# A Nanobody Against a Thioesterase Domain-Containing Protein

A loop proline was the landmark of this site on the target, a thioesterase domain-containing protein. Its rigid, nonpolar ring offered a natural resting place for aromatic side chains, alongside a strand, a threonine-bearing loop and a helix.

Target sequence: MRVAPYFIEEYVRWSDVDFAGIIFYGSYVRFFEIAETELFRACGLAYAQVFDRYDVFLPRKAVHSEFYSPARLDDRLRVATYVGRIGTTSLTLNFDVFRGTGQALTAAGWMVLVCVDRKQLRPRPLPAALIEALAPHTLSLEAARAQLGAALPAP

Starting nanobody: QVQLQESGGGLVQPGGSLRLSCAASGRTFNIYLMSWFRQAPGKEREFVAVAGGGGDGTFYADSVQGRFTVSRDDAKNTVYLQMNSLKPEDTAVYYCAILIEVGSGLQRLYWGQGTQVTVSS

Modelled complex:
Amino acid sequence: MRVAPYFIEEYVRWSDVDFAGIIFYGSYVRFFEIAETELFRACGLAYAQVFDRYDVFLPRKAVHSEFYSPARLDDRLRVATYVGRIGTTSLTLNFDVFRGTGQALTAAGWMVLVCVDRKQLRPRPLPAALIEALAPHTLSLEAARAQLGAALPAP
Amino acid sequence: QVQLQESGGGLVQPGGSLRLSCAASGRTFNIYLMSWFRQAPGKEREFVAVAGGGGDGTFYADSVQGRFTVSRDDAKNTVYLQMNSLKPEDTAVYYCAILIEVGSGLQRLYWGQGTQVTVSS
Repeated sequence: MRVAPYFIEEYVRWSDVDFAGIIFYGSYVRFFEIAETELFRACGLAYAQVFDRYDVFLPRKAVHSEFYSPARLDDRLRVATYVGRIGTTSLTLNFDVFRGTGQALTAAGWMVLVCVDRKQLRPRPLPAALIEALAPHTLSLEAARAQLGAALPAP
Repeated sequence: QVQLQESGGGLVQPGGSLRLSCAASGRTFNIYLMSWFRQAPGKEREFVAVAGGGGDGTFYADSVQGRFTVSRDDAKNTVYLQMNSLKPEDTAVYYCAILIEVGSGLQRLYWGQGTQVTVSS
């Protein structure tokens, strides 16, 4: 089975930047949310369908981001998203962000989703069908970055 | 090349007990989750129990809580399901499912062939 990160493209918008046209760091959380949603949709897991079919919610427990170079108003961002880890009740999504056609990471991060029962809001095991649907986009950070040709910033 | 083999199914009277086991064979891998599912005639496959690795703990479906116990032996790559106080509604084909890391950190879910459990007087 071939596995790969899932891509979206987003432009840096007026609402994403400060008065100098440089991206606010918090704007990346919005880009991560969009990327997560579109990855799930591409796998046939649109959130309303997941919630209704499996009687679960997937609240976010943790978000982490690192910033390597600034993005500016009207920059085109390519956001690569993949499932880096599957736990008993949790998923970790990884995000690698590039500007334009470059291979240098401009930002990166991860997000932990916790699977909870919809009625009781208690942690429960991930549905097996959800794990299987995400398999085409499940790979380690190391493998994903090798496929992407991602250049890490110099220290 | 990972293969799963369930065993321990059979016919038992209500109130009886059975112990299922499922052994993973093939090349050694990191095993994350070891779980049990079941499918009764005319029903969809449903979750029964899971034993997580590394302190993730165990989880059970409400219908089996207090009656079934899942455990794992990582040295033998084997998951067990101890089923006590069996009821006719526990009649189903029981499948093991194991989440294993293969290759480039790819986590994949592998399924066994199933073992029949029948609870009947």

Residues are numbered sequentially along each chain, without an antibody scheme. All structures and binding effects described here were computed, and would need confirmation by experiment.

In the starting model, the binder's Phe47, Val50 and Phe59 gathered around that proline, target Pro125. Binder Leu33 and Asp56 met the target loop at Thr88, while binder Leu99 and Gln107 engaged Ile86 on the target strand. The binder's Phe37, Leu109 and Trp111 covered the target helix around Ala128.

## 1. S104Q

Looking at S104Q, the predicted binding verdict was neutral. Binder Ser104, in CDR3, had made a backbone hydrogen bond to target Ser140, whereas the longer glutamine only grazed target Ala143. That bond seemed to matter little in this setting, and the starting design was kept.

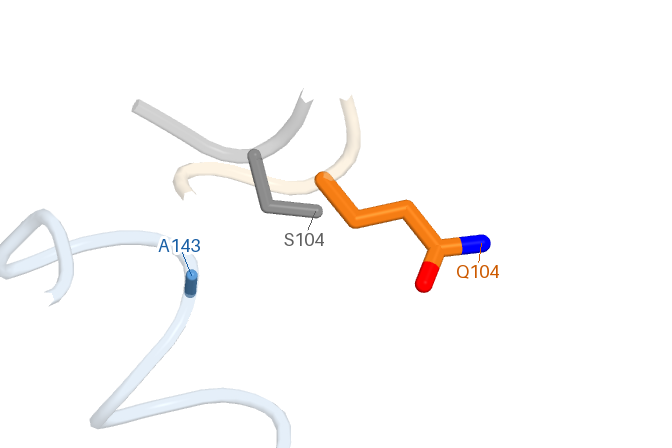
S104Q near target Ala143, with the old side chain in gray, the new one in orange and the target in blue. In every panel, a dashed line is a polar contact in that particular model; the text goes by what most predictions agree on, which may be fewer bonds.

## 2. Y32N

With Y32N, predicted binding improved. Binder Tyr32, in CDR1, had no lasting contact with the target, but asparagine formed a hydrogen bond to the backbone of target Ile86. A short amide is well suited to pairing with exposed main-chain groups on a strand, which probably explained the gain. This variant became the best design so far.

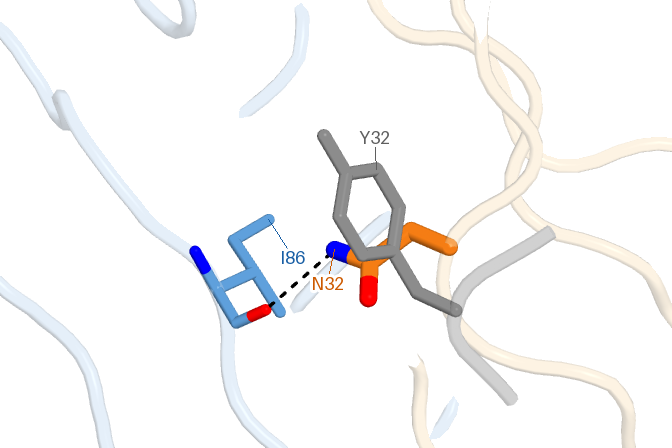
Y32N beside target Ile86.

## 3. N32F and G52R

The variant with N32F and G52R was predicted to be a far worse binder than the best design so far, and it had no reliable bound arrangement. Phenylalanine could not reproduce the side-chain hydrogen bond from binder Asn32 to target Ile86. In CDR2, arginine added bulk where binder Gly52 had just brushed target Thr88. Either change could have been responsible, and neither was kept.

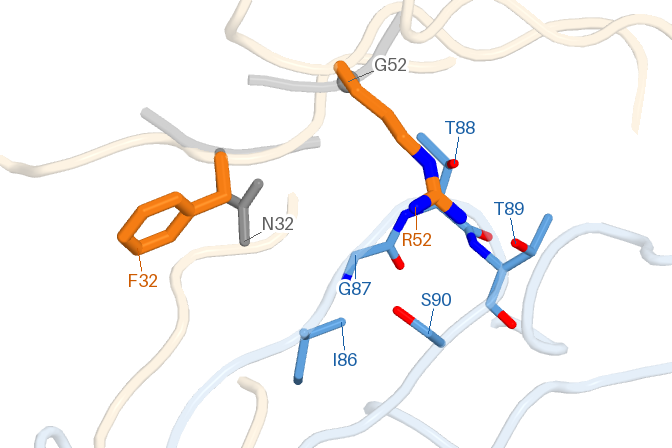
G52R and N32F laid onto the earlier design's pose, with target residues Ile86 through Ser90.

## 4. G105D and L109A

For G105D with L109A, the computed verdict was strongly unfavorable. In CDR3, binder Gly105 had shared a main-chain hydrogen bond with target Ser140, and binder Leu109 had rested on target Ala128 and Glu132. Aspartate may have restricted the loop's shape, while alanine would cover less of the helix. The variant could not be placed with confidence, and the two effects could not be separated.

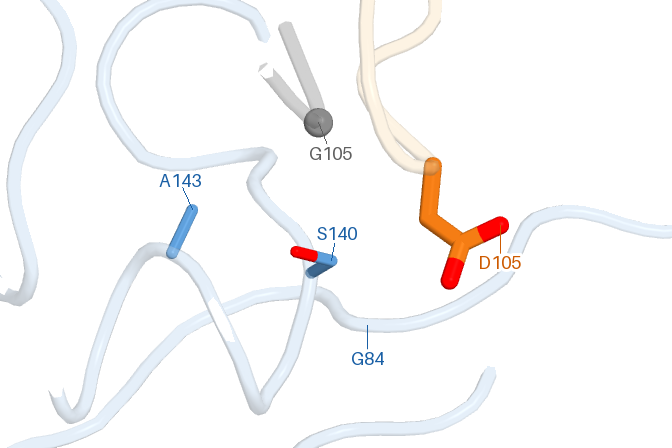
G105D with target Gly84, Ser140 and Ala143.

## 5. S104G

With S104G, modelled binding held steady. Both serine and glycine made only glancing contact with target Ala143. Elsewhere, binder Asp62 gained a salt bridge to target Arg122, and binder Val50 lost its packing against target Pro125. The serine side chain appeared dispensable, but the best design so far stayed as it was.

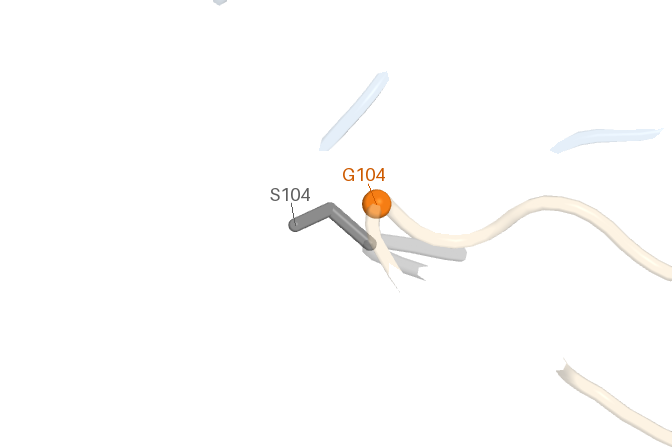
S104G, with no target residue close enough to be drawn.

## 6. Q107Y

Against the target, the Q107Y variant was expected to bind far worse than the best design so far. In that design, binder Gln107 of CDR3 lay against target Thr138; with tyrosine, no dependable complex emerged. The position may have favored a slender, flexible amide over a broad ring.

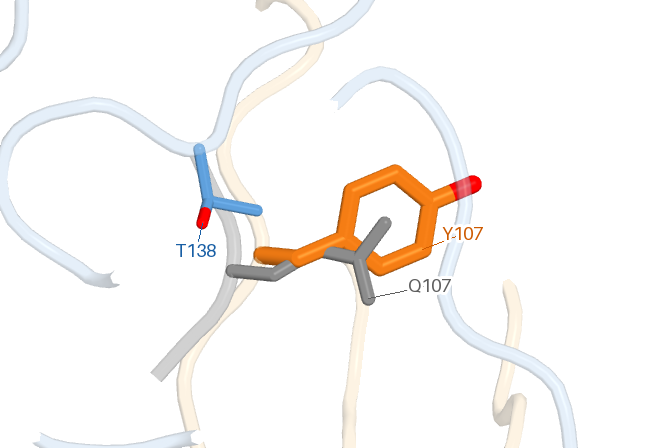
Q107Y beside target Thr138.

## 7. D56A and R108N

Looking at D56A with R108N, the predicted verdict was very unfavorable, and the binding geometry became uncertain. Binder Asp56, in CDR2, had formed a salt bridge with target Arg85 and a backbone hydrogen bond to target Thr88. Binder Arg108, in CDR3, had scarcely reached target Met1. Losing the charge pair was a plausible cause, although neither change was tested alone.

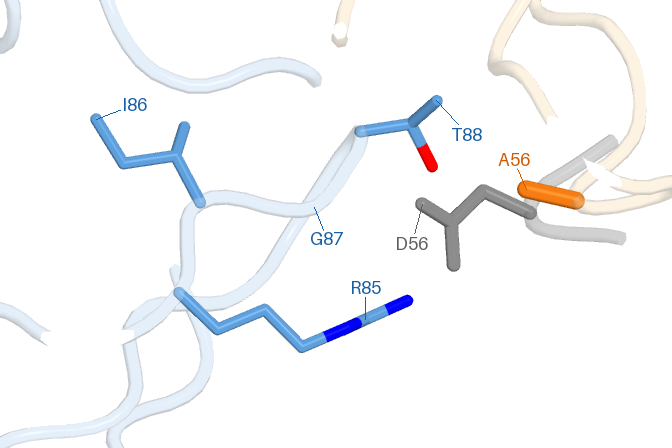
D56A laid onto the earlier design's pose, with target residues Arg85 through Thr88.

## 8. G53K and S104G

With G53K and S104G, computed binding improved. Binder position 53, in CDR2, had no persistent target contact as either glycine or lysine, and position 104 still only skimmed target Ala143. Because S104G alone had been neutral, the lysine probably contributed, by itself or together with the new glycine. The contacts did not explain how. Both changes were carried forward.

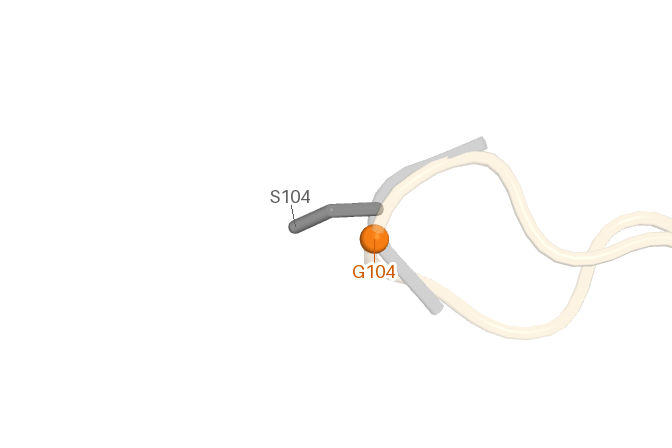
The S104G change of this pair, with no target residue near enough to be drawn.

## 9. G52D and G104A

The variant carrying G52D and G104A was modelled as a far worse binder than the best design so far. Where glycine had only brushed target Thr88, binder Asp52 packed against it, hydrogen-bonded to its backbone and formed a salt bridge with target Arg85. Binder Asp56 also gained contacts with target Gly87 and Thr88, while binder Ala104 kept the faint touch on target Ala143.

These richer contacts did not account for the result. Crowding two carboxylates together, or giving up two flexible glycines, may have cost more than the new bonds returned.

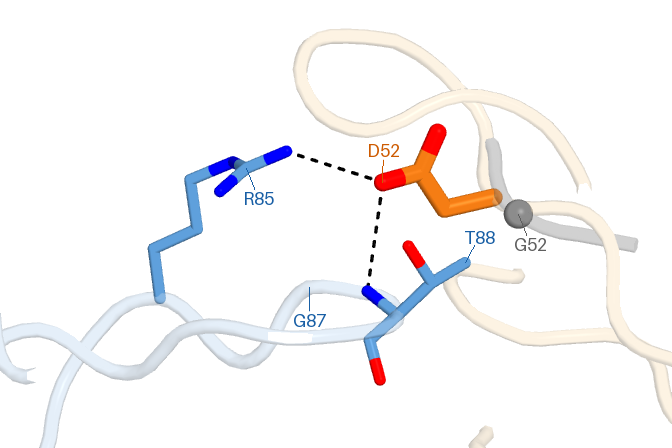
G52D with target Arg85, Gly87 and Thr88.

## 10. N32L and Q107L

For N32L with Q107L, the predicted binding verdict was sharply unfavorable. Binder Leu32 lost asparagine's hydrogen bond to target Ile86 and found no stable contact in its place. Binder Leu107 still rested on target Thr138, as glutamine had. Leucine is close to these amides in size, so lost polarity was a likely cause, though the penalty could not be assigned to one position.

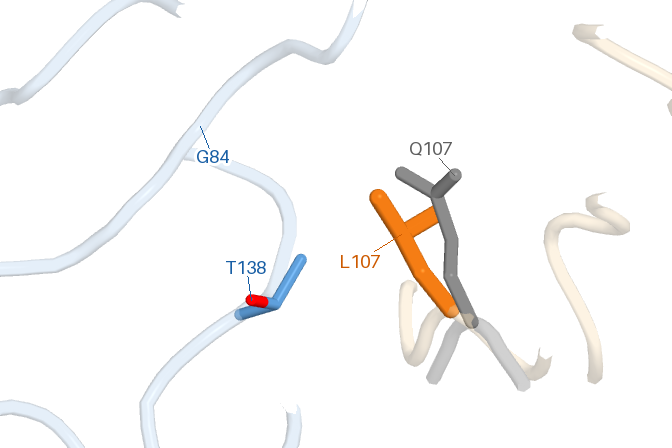
Q107L with target Gly84 and Thr138.

## 11. F59R and L99I

With F59R and L99I, expected binding weakened greatly, leaving no trustworthy model of the complex. Binder Phe59, in CDR2, had lain across target Thr89, Pro123 and Pro125, and binder Leu99, in CDR3, had pressed against target Ile86. Arginine brought charge to a largely nonpolar patch, while isoleucine moved a branch closer to the backbone. Either might have disturbed the fit.

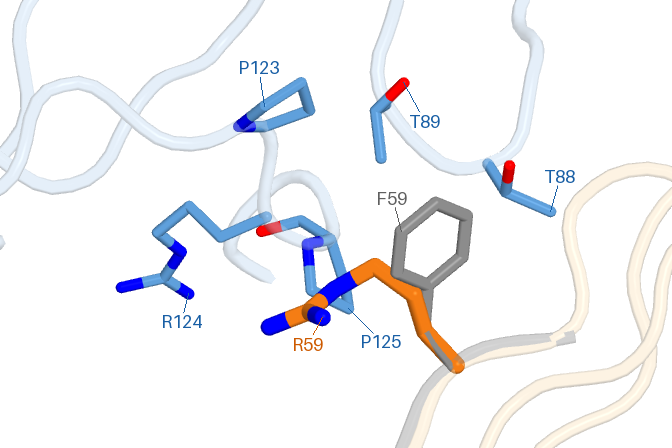
F59R laid onto the earlier design's pose, with target Thr88, Thr89 and Pro123 through Pro125.

## 12. F59S and L99K

Regarding the target, the variant with F59S and L99K was a far worse predicted binder than the best design so far. Its placement was unresolved. Serine was probably too small to replace binder Phe59 over the target prolines, and lysine put a charge where binder Leu99 had met target Ile86. Both changes sacrificed hydrophobic character, and their separate costs remained unknown.

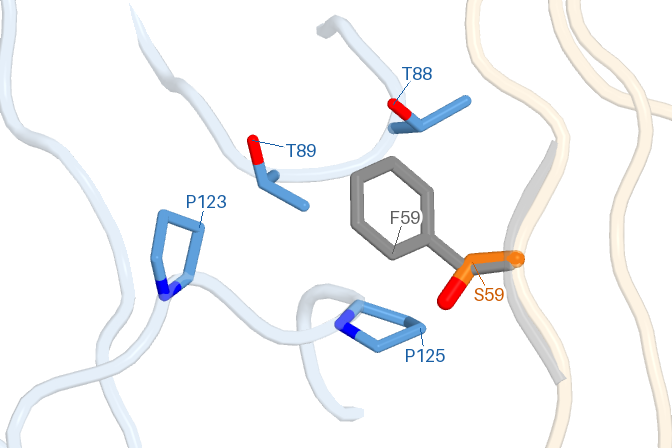
F59S laid onto the earlier design's pose, with target Thr88, Thr89, Pro123 and Pro125.

## 13. F59R

Looking at F59R alone, the computed verdict was strongly unfavorable. Even with binder Leu99 intact, no convincing complex formed in the model. Replacing the ring that covered target Thr89, Pro123 and Pro125 was therefore enough to produce a loss like that of trial 11, leaving the effect of L99I undetermined.

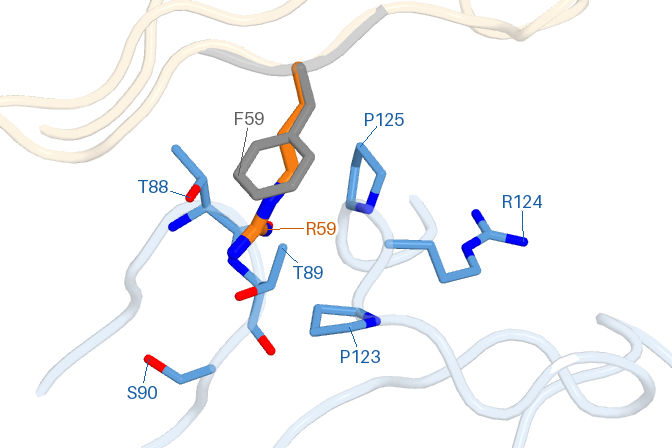
F59R laid onto the earlier design's pose, with target Thr88 through Ser90 and Pro123 through Pro125.

## 14. G57L

With G57L, predicted binding weakened severely. Binder Gly57, in CDR2, had made only slight contact with target Thr88, yet the leucine variant could not be positioned reliably. Glycine needs little room and permits backbone angles that other residues disfavor, so it may have helped the loop present the binder's Asp56 and Phe59.

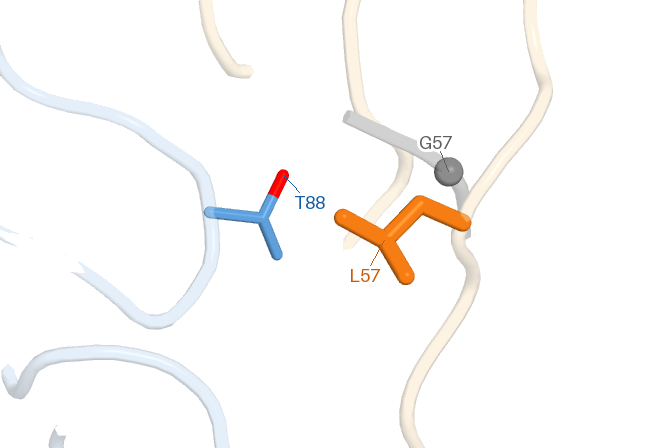
G57L beside target Thr88.

## 15. R108W

The R108W variant was computed to be a far worse binder than the best design so far. Binder Arg108 had hardly touched target Met1, whereas tryptophan settled against Ala135 on the target helix. The new packing did not explain the decline. Possibly the large ring strained CDR3, or the positive charge had been useful.

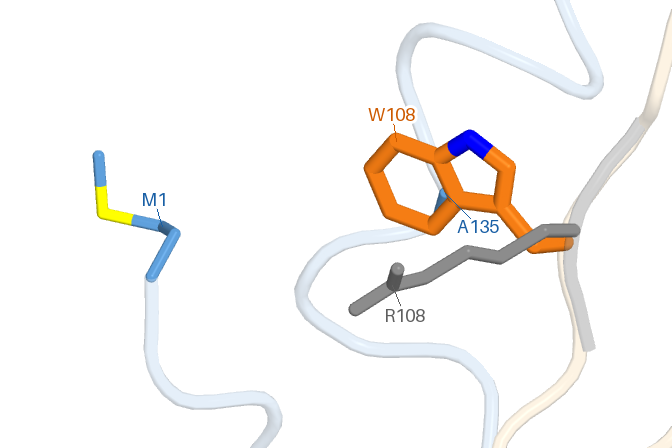
R108W with target Met1 and Ala135.

## 16. F59L

For F59L, the modelled verdict was highly unfavorable, again without a dependable binding geometry. Leucine preserved the hydrophobicity of binder Phe59 but lacked its flat face. Taken with the arginine and serine variants, this suggested that target Pro123 and Pro125 favored an aromatic partner. Proline rings commonly stack on such faces, pointing their C–H groups toward the π electrons.

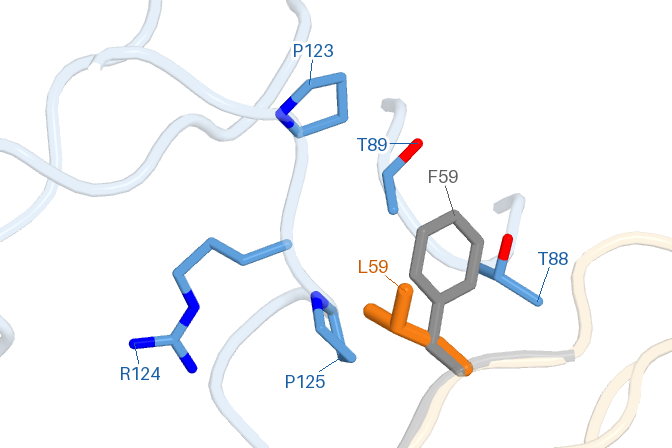
F59L laid onto the earlier design's pose, with target Thr88, Thr89 and Pro123 through Pro125.

## 17. N32I and D56Q

With N32I and D56Q, predicted binding fell steeply, and the bound arrangement was in doubt. Isoleucine lacked the amide that linked binder Asn32 to target Ile86. Glutamine could still form hydrogen bonds, but lacked the charge that paired binder Asp56 with target Arg85. The result fitted a role for either interaction without isolating one.

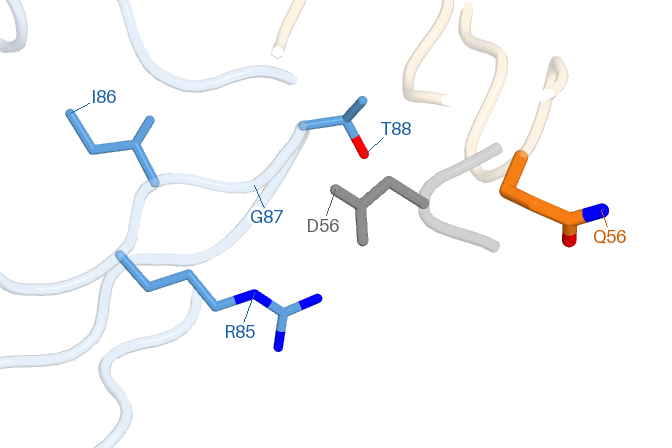
D56Q with target residues Arg85 through Thr88.

## 18. V102I and L106R

Regarding the target, the variant with V102I and L106R was predicted to be a better binder than the best design so far. Binder position 102 had no sustained target contact before or after, and binder Arg106 lay against target Val3 as leucine had, presumably through its aliphatic stem. Between them, binder Gly104 gained backbone hydrogen bonding with target Ser140. The pair may have settled CDR3 into a more suitable shape, though neither change could be credited alone. Both were kept.

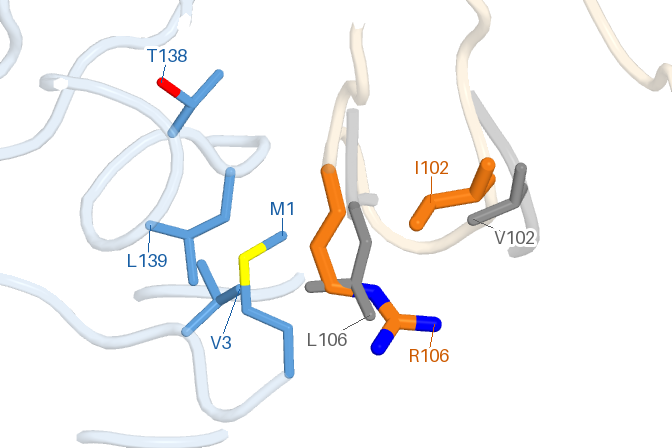
L106R and V102I with target Met1, Val3, Thr138 and Leu139.

## The final design

The best design overall carried Y32N, G53K, V102I, S104G and L106R. It was predicted to bind far better than the starting nanobody, and its interface was modelled with confidence.

Final sequence: QVQLQESGGGLVQPGGSLRLSCAASGRTFNINLMSWFRQAPGKEREFVAVAGKGGDGTFYADSVQGRFTVSRDDAKNTVYLQMNSLKPEDTAVYYCAILIEIGGGRQRLYWGQGTQVTVSS

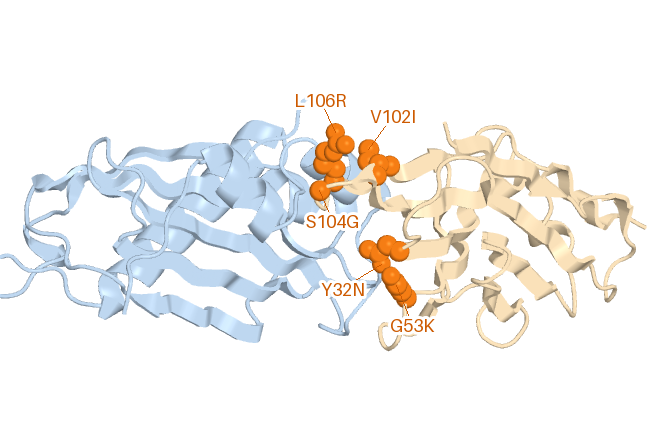
The whole final complex, with the target in pale blue, the binder in pale orange and the side chains that differ from the start as orange spheres.

## What this target wants from a binder

The predictions favored an aromatic ring at binder position 59, over target Pro125 and Thr89, where even leucine was a poor substitute. Along the target strand, they favored a short amide at binder position 32 for the backbone of target Ile86. An acid at binder position 56, facing target Arg85, also appeared useful, although it was only ever changed alongside another residue.

Hydrophobic side chains carried much of the remaining modelled interface: binder Leu33 on target Gly87 and Thr88, binder Phe47 and Val50 on the proline, binder Leu99 on target Ile86 and Ile131, and binder Phe37, Leu109 and Trp111 on the helix. None was tested individually. In CDR3, the predictions favored Ile102 and Arg106 together, with the binder's main chain at Gly104 meeting target Ser140. Binder Lys53 was favored alongside Gly104 for reasons the contacts left open.

Among single binder changes, the predictions also weighed heavily against arginine at position 59, leucine at 57, tyrosine at 107 and tryptophan at 108. Extra contacts were no guarantee of better predicted binding, and the gains came from changes that left the proline's aromatic partners in place.